A nanobody against a Psychrobacter glutaredoxin family protein

The target is a glutaredoxin family protein from Psychrobacter, or possibly one domain of it, and the binder is a 117-residue nanobody.

Target sequence: MHNDNSIKTLRNRVVAARPDLGNIENIDQWWLLGTTGCHLCDVATQLLTQFQAVQPITYQYVDIADFDESLMMEFATSIPVLLTKTQRLDYPFSVMDLQQLLAS

Starting nanobody: QVQLQESGGGLVEAGGSLRLSCLGSGLISSLYLMGWFRQAPGKEREFVASIFRASGKTNYADSVKGRFTISRDNAKNTVYLQMSSLKPEDTAVYYCAGPGGAGRAVWGQGTQVTVSS

Structure prediction before any mutation:
């Protein structure tokens, strides 16, 4: 059994790589994992920016190039990935998927 | 569709040098990260090195740090692995890899590197 515990562990590894994400202003935000040069990451950023205009969420972009190799490999083929306190959502995702994520 | 093709493998004496190339074709703009892996007979495939397309940031396996250098020529859609101070334990099939979509990697066919003592 490692579903919700897997997300908590994964978030802890991200904070270990990026300690600023553990601060009060960042820990409750949605984290969009991506990297520069990732076209789908640009598409996901545009979607979240549009969603944020009409829904009460905040998000922070997190570049996986800042991770060590072990953590980077968790996401290397999956980005863009949306990571919340309790869930992981790998692209493709839609406005409907974001609405469900917000309600949960 | 992304396709990767390795070249540059061969037989080399211990202490020697070799440069591998990986040419990408197709939808190569999706290749924000490229890497080299290797597999010796009877062993699991292992990570060797990686490079981010935009930043040029690199990662290396501990076993090759200081001996191997990964680099990238974005205009030629090519990634290189410069191998120096080669050892018999570097003998393996070397594979180039990148993101293939839907959480999968795309792999090249592999190129054999054999280091004689």
């Amino acid at each position: 059994m490692h579903n919700d515990n897997s997300i908590k562990t994964l978030r802890n590894r991200v904070v270990a790589a990026r300690p600023d994400l553990g601060n009060i202003e960042n820990i409750d935000q949605w984290w969009l994992l991506g990297t520069t040069g990732c076209h789908l990451c640009d598409v996901a950023t545009q979607l979240l920016t549009q969603f944020q205009a009409v829904q009460p969420i905040t998000y922070q972009y997190v570049d996986i190039a800042d991770f060590d190799e072990s953590l980077m490999m968790e996401f290397a083929t999956s980005i863009p990935v949306l990571l919340t306190k309790t869930q992981r959502l790998d692209y493709p995702f839609s406005v409907m998927d974001l609405q469900q994520l917000l309600a949960s | 569709q992304v396709q990767l093709q390795e070249s540059g493998g061969g037989l080399v004496e211990a202490g020697g040098s070799l440069r591998l190339s990986c040419l990408g074709s197709g939808l190569i703009s999706s290749l924000y990260l490229m890497g080299w892996f290797r597999q010796a007979p009877g062993k699991e495939r292992e990570f060797v090195a990686s490079i981010f397309r935009a930043s040029g940031k690199t990662n290396y396996a501990d076993s090759v740090k200081g001996r191997f250098t990964i680099s990238r020529d974005n205009a030629k859609n090519t990634v290189y692995l410069q191998m120096s101070s080669l050892k018999p334990e570097d003998t393996a099939v070397y594979y180039c890899a990148g993101p293939g979509g839907a959480g999968r990697a795309v792999w090249g066919q592999g190129t054999q590197v054999t280091v004689s003592s």

The site on the target combines a loop-to-helix segment, Thr35 to Leu40, with a largely helical stretch from Ile64 to Ile79. The nanobody starts with Tyr32 and Leu33 of CDR1, Phe52 of CDR2 and framework residues Phe37 and Phe47 against this surface, while the CDR3 backbone hydrogen-bonds to target Thr77. Numbering runs sequentially along each chain and follows no antibody scheme.

Every structure and binding outcome here is a model's prediction, and none has been measured experimentally. Each candidate is built on the best design so far, the current lead, and compared with it.

1. The first replacement is L33G, in CDR1, where the leucine rests against target Met72 and Ala76. The model expects binding to fall sharply, and the candidate is dropped. It cannot be placed on the target with confidence, so there are no new contacts to read. Glycine probably leaves a cavity over this nonpolar patch and may also loosen the loop.

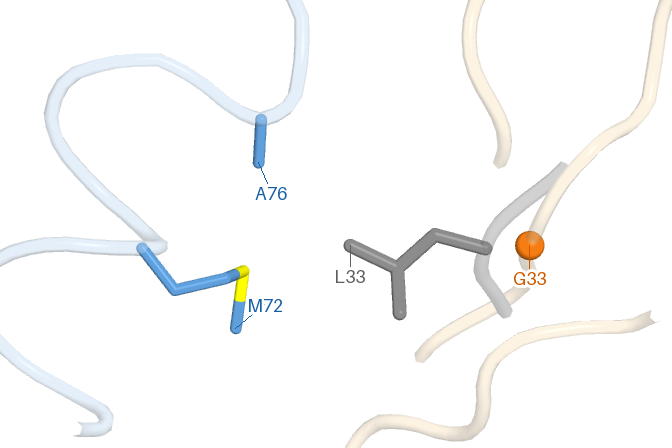
L33G beside target Met72 and Ala76, with the old side chain gray, the new residue orange and the target's residues blue. Each close-up shows one of several predicted models, with close polar atoms joined by dashes; some don't hold up in repeat predictions, and the text doesn't count them.

2. F52L changes the CDR2 ring that lies against target Thr35, Ile64, Ala65 and Met72. This binder should, by prediction, bind less avidly than the current lead, so Phe52 stays. Leucine reaches only Ala65, and a new hydrogen bond from binder Lys57 to the backbone of target Phe67 does not compensate. Being hydrophobic seems insufficient here: the broad ring bridges both segments of the site, and leucine does not.

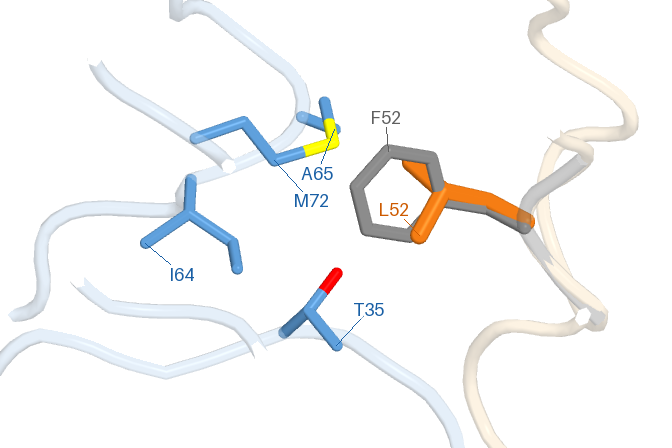
F52L with target Thr35, Ile64, Ala65 and Met72.

3. Next come F52Y, P99S and G103R together. Phe52 has the contacts just described; in CDR3, Pro99 grazes target Ala76 and Thr77, and the Gly103 backbone hydrogen-bonds to Thr77. The prediction places this candidate far below the current lead, with no reliable pose, and it is discarded. A hydroxyl might crowd the patch around position 52, or arginine might disturb a backbone conformation that glycine allows, but the effects cannot be separated.

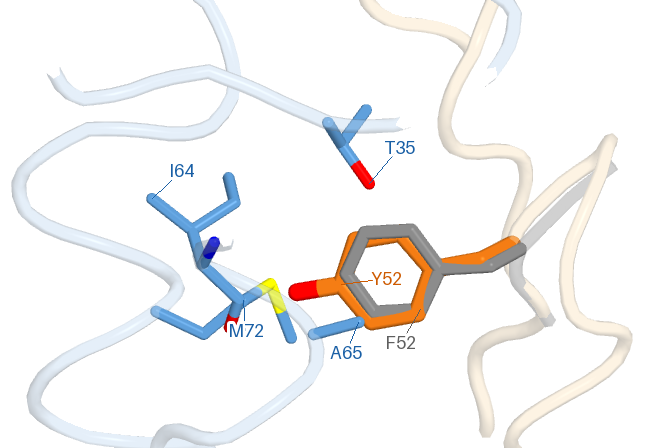
F52Y with target Thr35, Ile64, Ala65 and Met72, the variant laid onto the earlier design's pose.

4. This candidate combines L33I, F52L and R104G. Leu33 and Phe52 share target Met72 as a partner, while Arg104 in CDR3 only brushes Thr77. Computed affinity declines steeply, and none of the replacements is kept. The model finds no dependable arrangement for the complex. F52L alone was less damaging, so one or both of the others probably add to the loss.

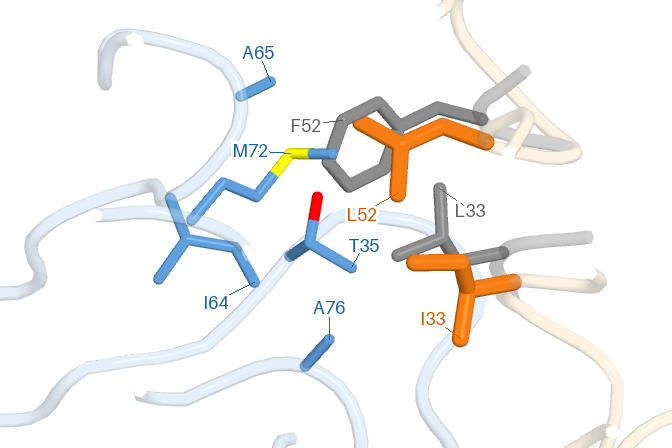
F52L and L33I with target Thr35, Ile64, Ala65, Met72 and Ala76.

5. S30R replaces a CDR1 serine that has no consistent contact with the target. Following this change, predicted binding is enhanced, and the candidate becomes the current lead. Arginine makes no steady contact either, so the contacts do not explain the gain. Longer-range attraction to acidic target residues, or an effect on the loop's shape, is conceivable.

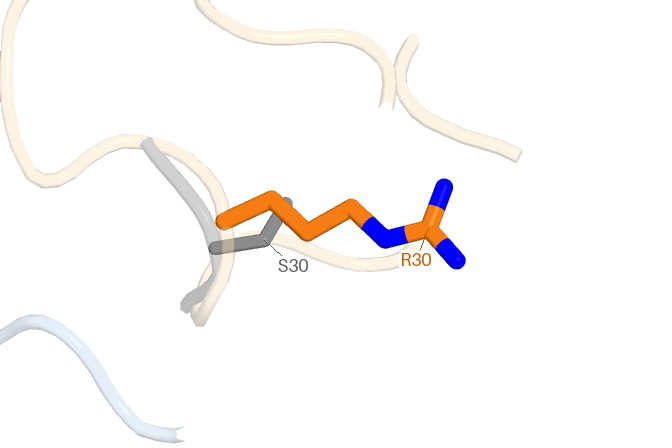
S30R, with no target residue close enough to be drawn.

6. S29K, Y32Q and F52I are tried together. Ser29 lightly touches target Gly37 and His39. Tyr32 lies against Thr35, Cys38 and Ile79 and hydrogen-bonds to the Ala76 backbone, and Phe52 spans its usual patch. The combination is predicted to weaken binding greatly and is set aside. No trustworthy pose emerges. Losing both aromatic rings at once is a plausible cause, though no single replacement can be blamed.

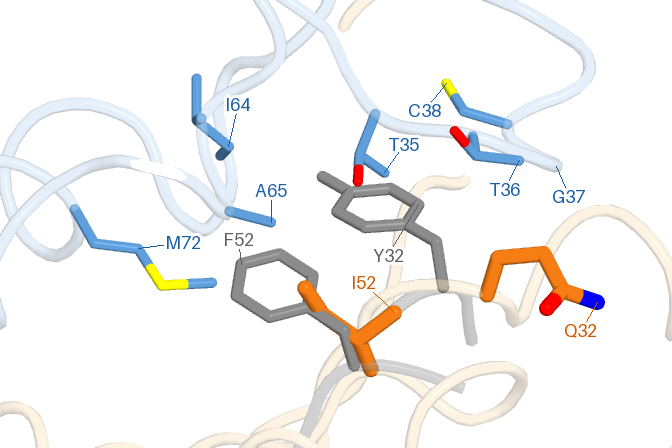
Y32Q and F52I with target Thr35 to Cys38, Ile64, Ala65 and Met72.

7. P99A replaces the CDR3 proline that skims target Ala76 and Thr77. The model expects binding to rise, and this becomes the current lead, carrying S30R with it. Ala99 settles against Thr77, and binder Ala102 forms a backbone-to-backbone hydrogen bond with the same residue. Binder Arg30 now meets target His39, and Asn59 meets Met72. In exchange, Leu33 leaves Met72 and Gly103 gives up part of its hydrogen bonding to Thr77. Removing the proline's constraint probably lets CDR3 fit more closely along the target.

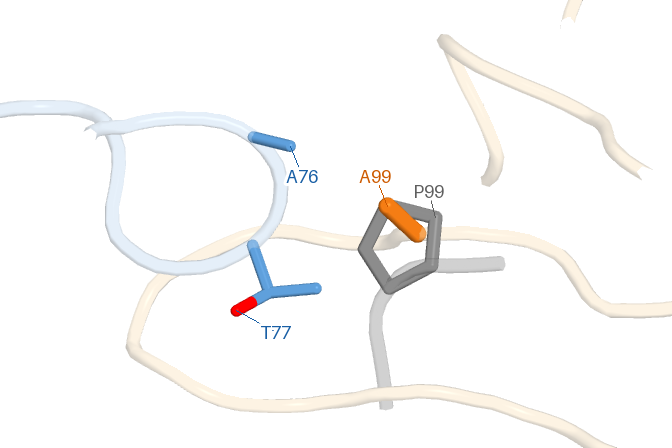
P99A with target Ala76 and Thr77.

8. R104K exchanges one basic side chain for another at a CDR3 position that just brushes target Thr77. The modelled binder should bind about as avidly as the current lead, which keeps its arginine. Lysine makes the same marginal contact, suggesting that nothing depends specifically on the guanidinium group.

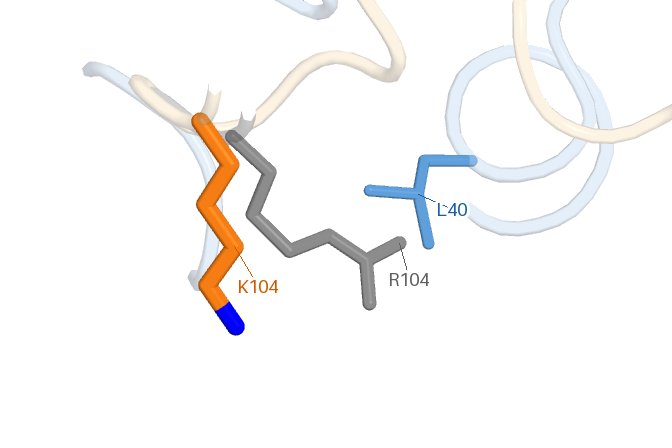
R104K with target Leu40.

9. This candidate carries R53L and A54V in CDR2 and A105F in CDR3. Arg53 has no steady target contact, Ala54 rests on target Thr36, and Ala105 hardly reaches Thr77. The prediction puts it above the current lead, and all three replacements are carried forward. Leu53 still has no steady partner, Val54 covers Gly37 as well as Thr36, and Phe105 lies against Met73 and Thr77. Binder Ala102 loses a backbone hydrogen bond to target Ile79 and a contact with Tyr91. Extra nonpolar burial at the edges of the site is a reasonable explanation, but the credit belongs to the set.

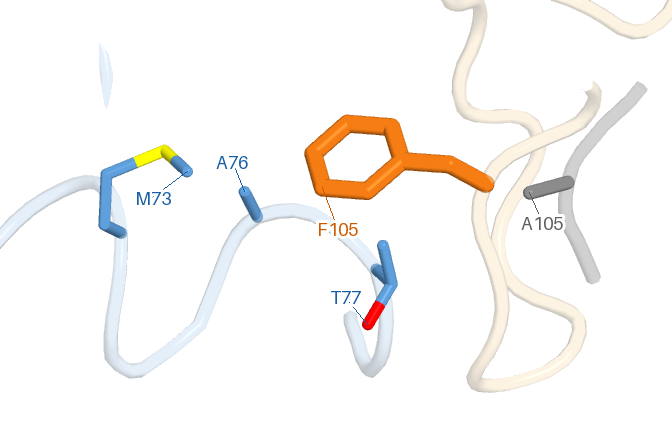
A105F with target Met73, Ala76 and Thr77.

10. S50G removes a small CDR2 side chain that grazes target Met72. Predicted affinity holds about steady, and the current lead is unchanged. Glycine has no consistent contact, and binder Asn59 loses its hydrogen bond to the backbone of target Glu69. Neither interaction appears essential by itself.

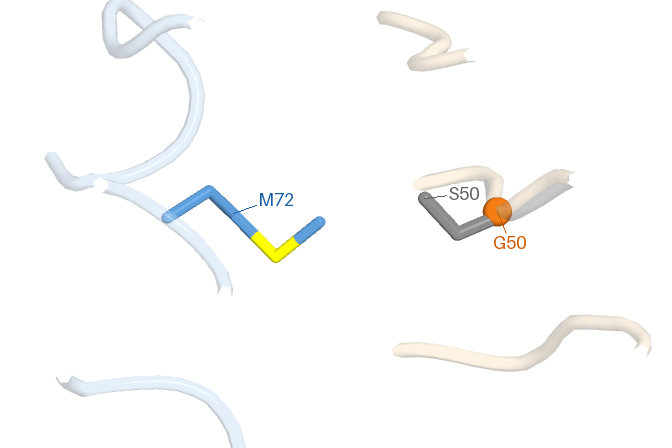
S50G with target Met72.

11. V54H alters the CDR2 residue resting on target Thr36 and Gly37. After this replacement, computed binding is essentially unaltered, and valine stays. Histidine covers the same residues. The position probably lies at an open rim, where a larger, more polar side chain fits without adding anything.

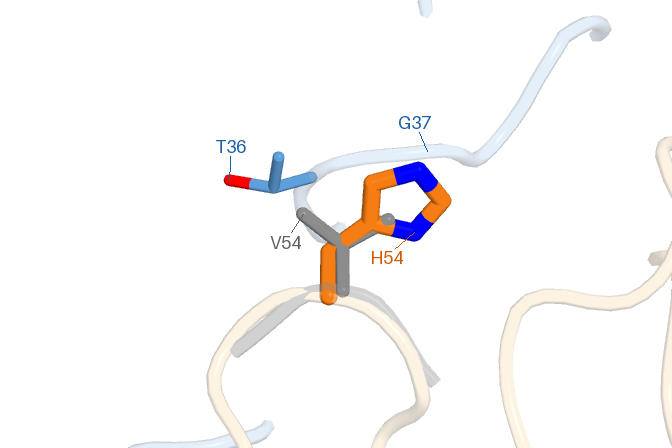
V54H with target Thr36 and Gly37.

12. Y32F removes the hydroxyl from the CDR1 tyrosine, which contacts target Thr35, Cys38 and Ile79 and hydrogen-bonds to the Ala76 backbone. It is predicted to weaken binding and is not kept. Phenylalanine retains the packing and also touches Gly37 and Ala76, but the hydrogen bond is gone. Binder Ala99 shifts from Thr77 to Ala76, Ala102 regains its contacts with Ile79 and Tyr91, and Asn59 loses its bond to Glu69. Since the ring remains well seated, the hydroxyl's bond is the likeliest thing missed.

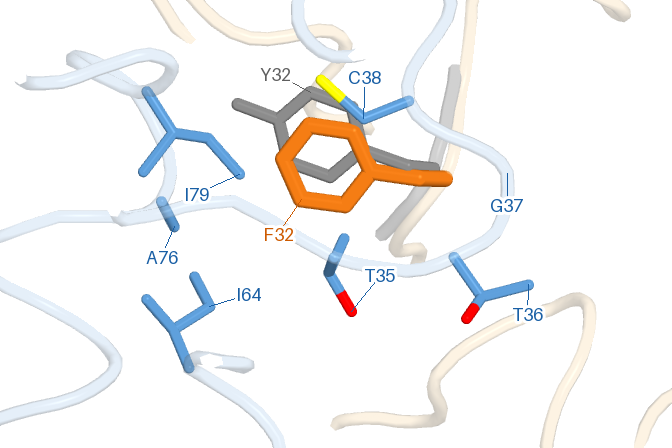
Y32F with target Thr35 to Cys38, Ile64, Ala76 and Ile79.

13. Y32G removes that entire side chain, which links target Thr35 and Cys38 with Ala76 and Ile79. The model expects a large fall in binding, and Tyr32 stays. Glycine only skims Thr35 through Cys38. Binder Arg30 gains a backbone-to-backbone hydrogen bond with target His39, but Asn59 loses its bond to Glu69 and Ala99 leaves Thr77. The loss exceeds that with phenylalanine, suggesting that the ring contributes in its own right.

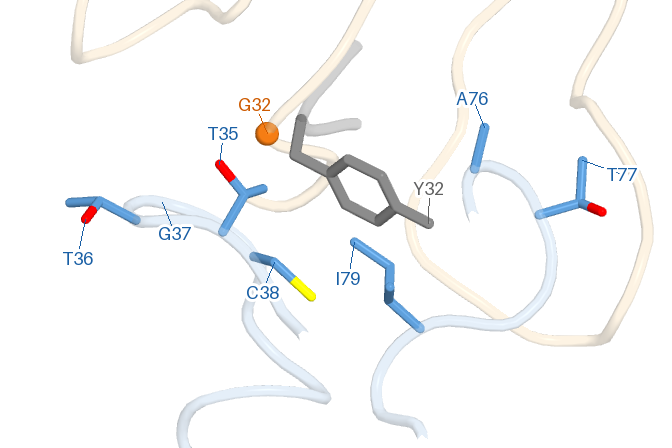
Y32G with target Thr35 to Cys38, Ala76, Thr77 and Ile79.

14. S29K, L33I and A99P come together. In the current lead, the Ser29 backbone hydrogen-bonds to target His39, Leu33 contacts Ala76, and Ala99 contacts Thr77. The modelled variant should bind less avidly, and it is not adopted. Lys29 lies against His39 without the hydrogen bond, Ile33 touches Met72 instead of Ala76, Pro99 only grazes Ala76 and Thr77, and binder Asn59 loses Met72. Restoring proline undoes an earlier gain and may account for some of the decline, although the other replacements could contribute.

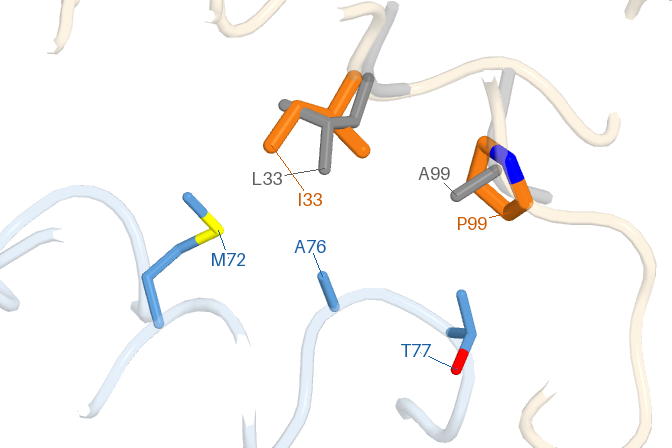
L33I and A99P with target Met72, Ala76 and Thr77.

15. R104L puts a nonpolar side chain where the CDR3 arginine brushes target Thr77. The prediction places it far below the current lead, so arginine remains. Leucine touches Thr77 just as lightly, so the local contact does not explain the result. Elsewhere, binder Asn59 loses its Glu69 hydrogen bond and its Met72 contact, and Ala99 leaves Thr77, while Ala102 gains a backbone bond to Ile79. Because lysine is tolerated, positive charge or a long, water-compatible side chain may help position the loop.

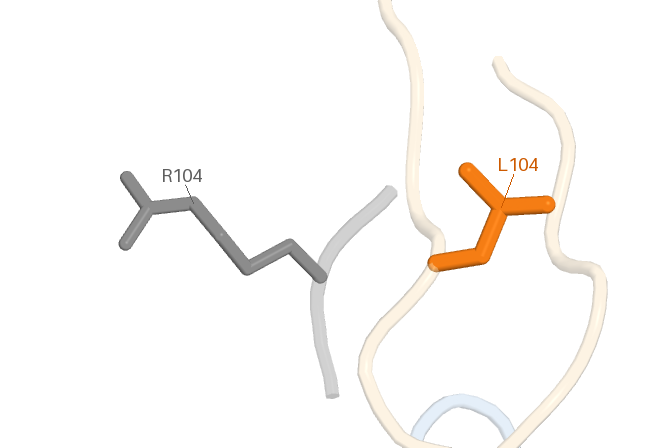
R104L, with the old binder laid onto the new pose and no target residue close enough to be drawn.

16. Y32N substitutes a short amide for the tyrosine that contacts target Thr35, Cys38 and Ile79 and bonds to Ala76. Computed affinity declines sharply, and the candidate is dropped. Asparagine keeps Thr35 and Cys38 but reaches neither Ile79 nor Ala76. Binder Asn59 loses Met72 and Ala99 loses Thr77, although Ala102 again bonds to the Ile79 backbone. A polar group apparently helps only if the side chain is long enough to deliver it and broad enough to fill the space.

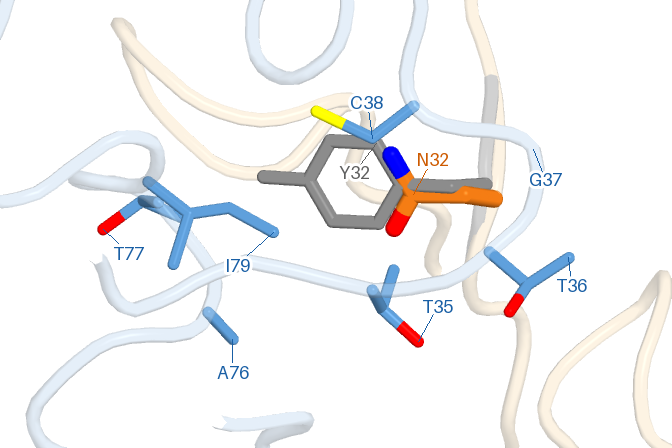
Y32N with target Thr35 to Cys38, Ala76, Thr77 and Ile79.

17. K57R changes the CDR2 lysine lying against target Ala65. Predicted binding is about the same afterward, and lysine is retained. Arginine keeps the Ala65 contact and adds a salt bridge with target Asp66. That pairing is probably exposed to solvent, where competition from water leaves little net benefit.

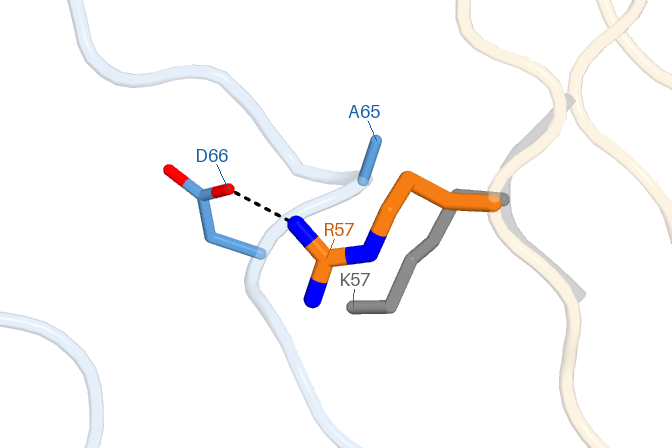
K57R with target Ala65 and Asp66.

The best design overall is candidate 9, which differs from the start by S30R, R53L, A54V, P99A and A105F. It is predicted to bind far better than the starting nanobody, and its interface is modelled with confidence.

Final nanobody: QVQLQESGGGLVEAGGSLRLSCLGSGLISRLYLMGWFRQAPGKEREFVASIFLVSGKTNYADSVKGRFTISRDNAKNTVYLQMSSLKPEDTAVYYCAGAGGAGRFVWGQGTQVTVSS

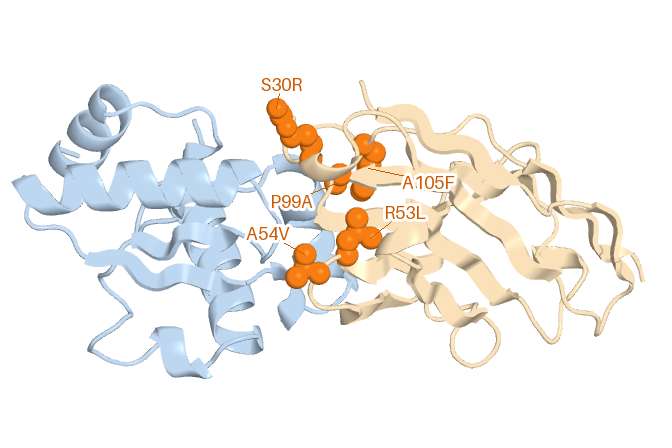
The whole final complex, with the target pale blue, the binder pale orange and the side chains that differ from the start as orange spheres.

For this target, the predictions favor a binder with two aromatic anchors. Position 32 wants tyrosine, with its ring against target Thr35, Cys38 and Ile79 and its hydroxyl bonded to the Ala76 backbone. Position 52 wants phenylalanine, spanning Thr35, Ile64, Ala65 and Met72. Position 33 needs nonpolar bulk over Ala76, and leucine is the supported choice. Framework Phe37 and Phe47 cover target Met73, though neither was varied.

In CDR3, the predictions favor alanine over proline at 99 and a basic residue at 104, with the Gly103 backbone bonded to target Thr77. Arginine at 30 helps for reasons the contacts leave unclear, and Leu53, Val54 and Phe105 help as a group. Positions 50, 54 and 57 tolerate the alternatives tried, and an added salt bridge to Asp66 brings no clear predicted gain. The changes to avoid are shrinking either aromatic anchor, removing the Tyr32 hydroxyl, emptying position 33 and putting leucine at 104.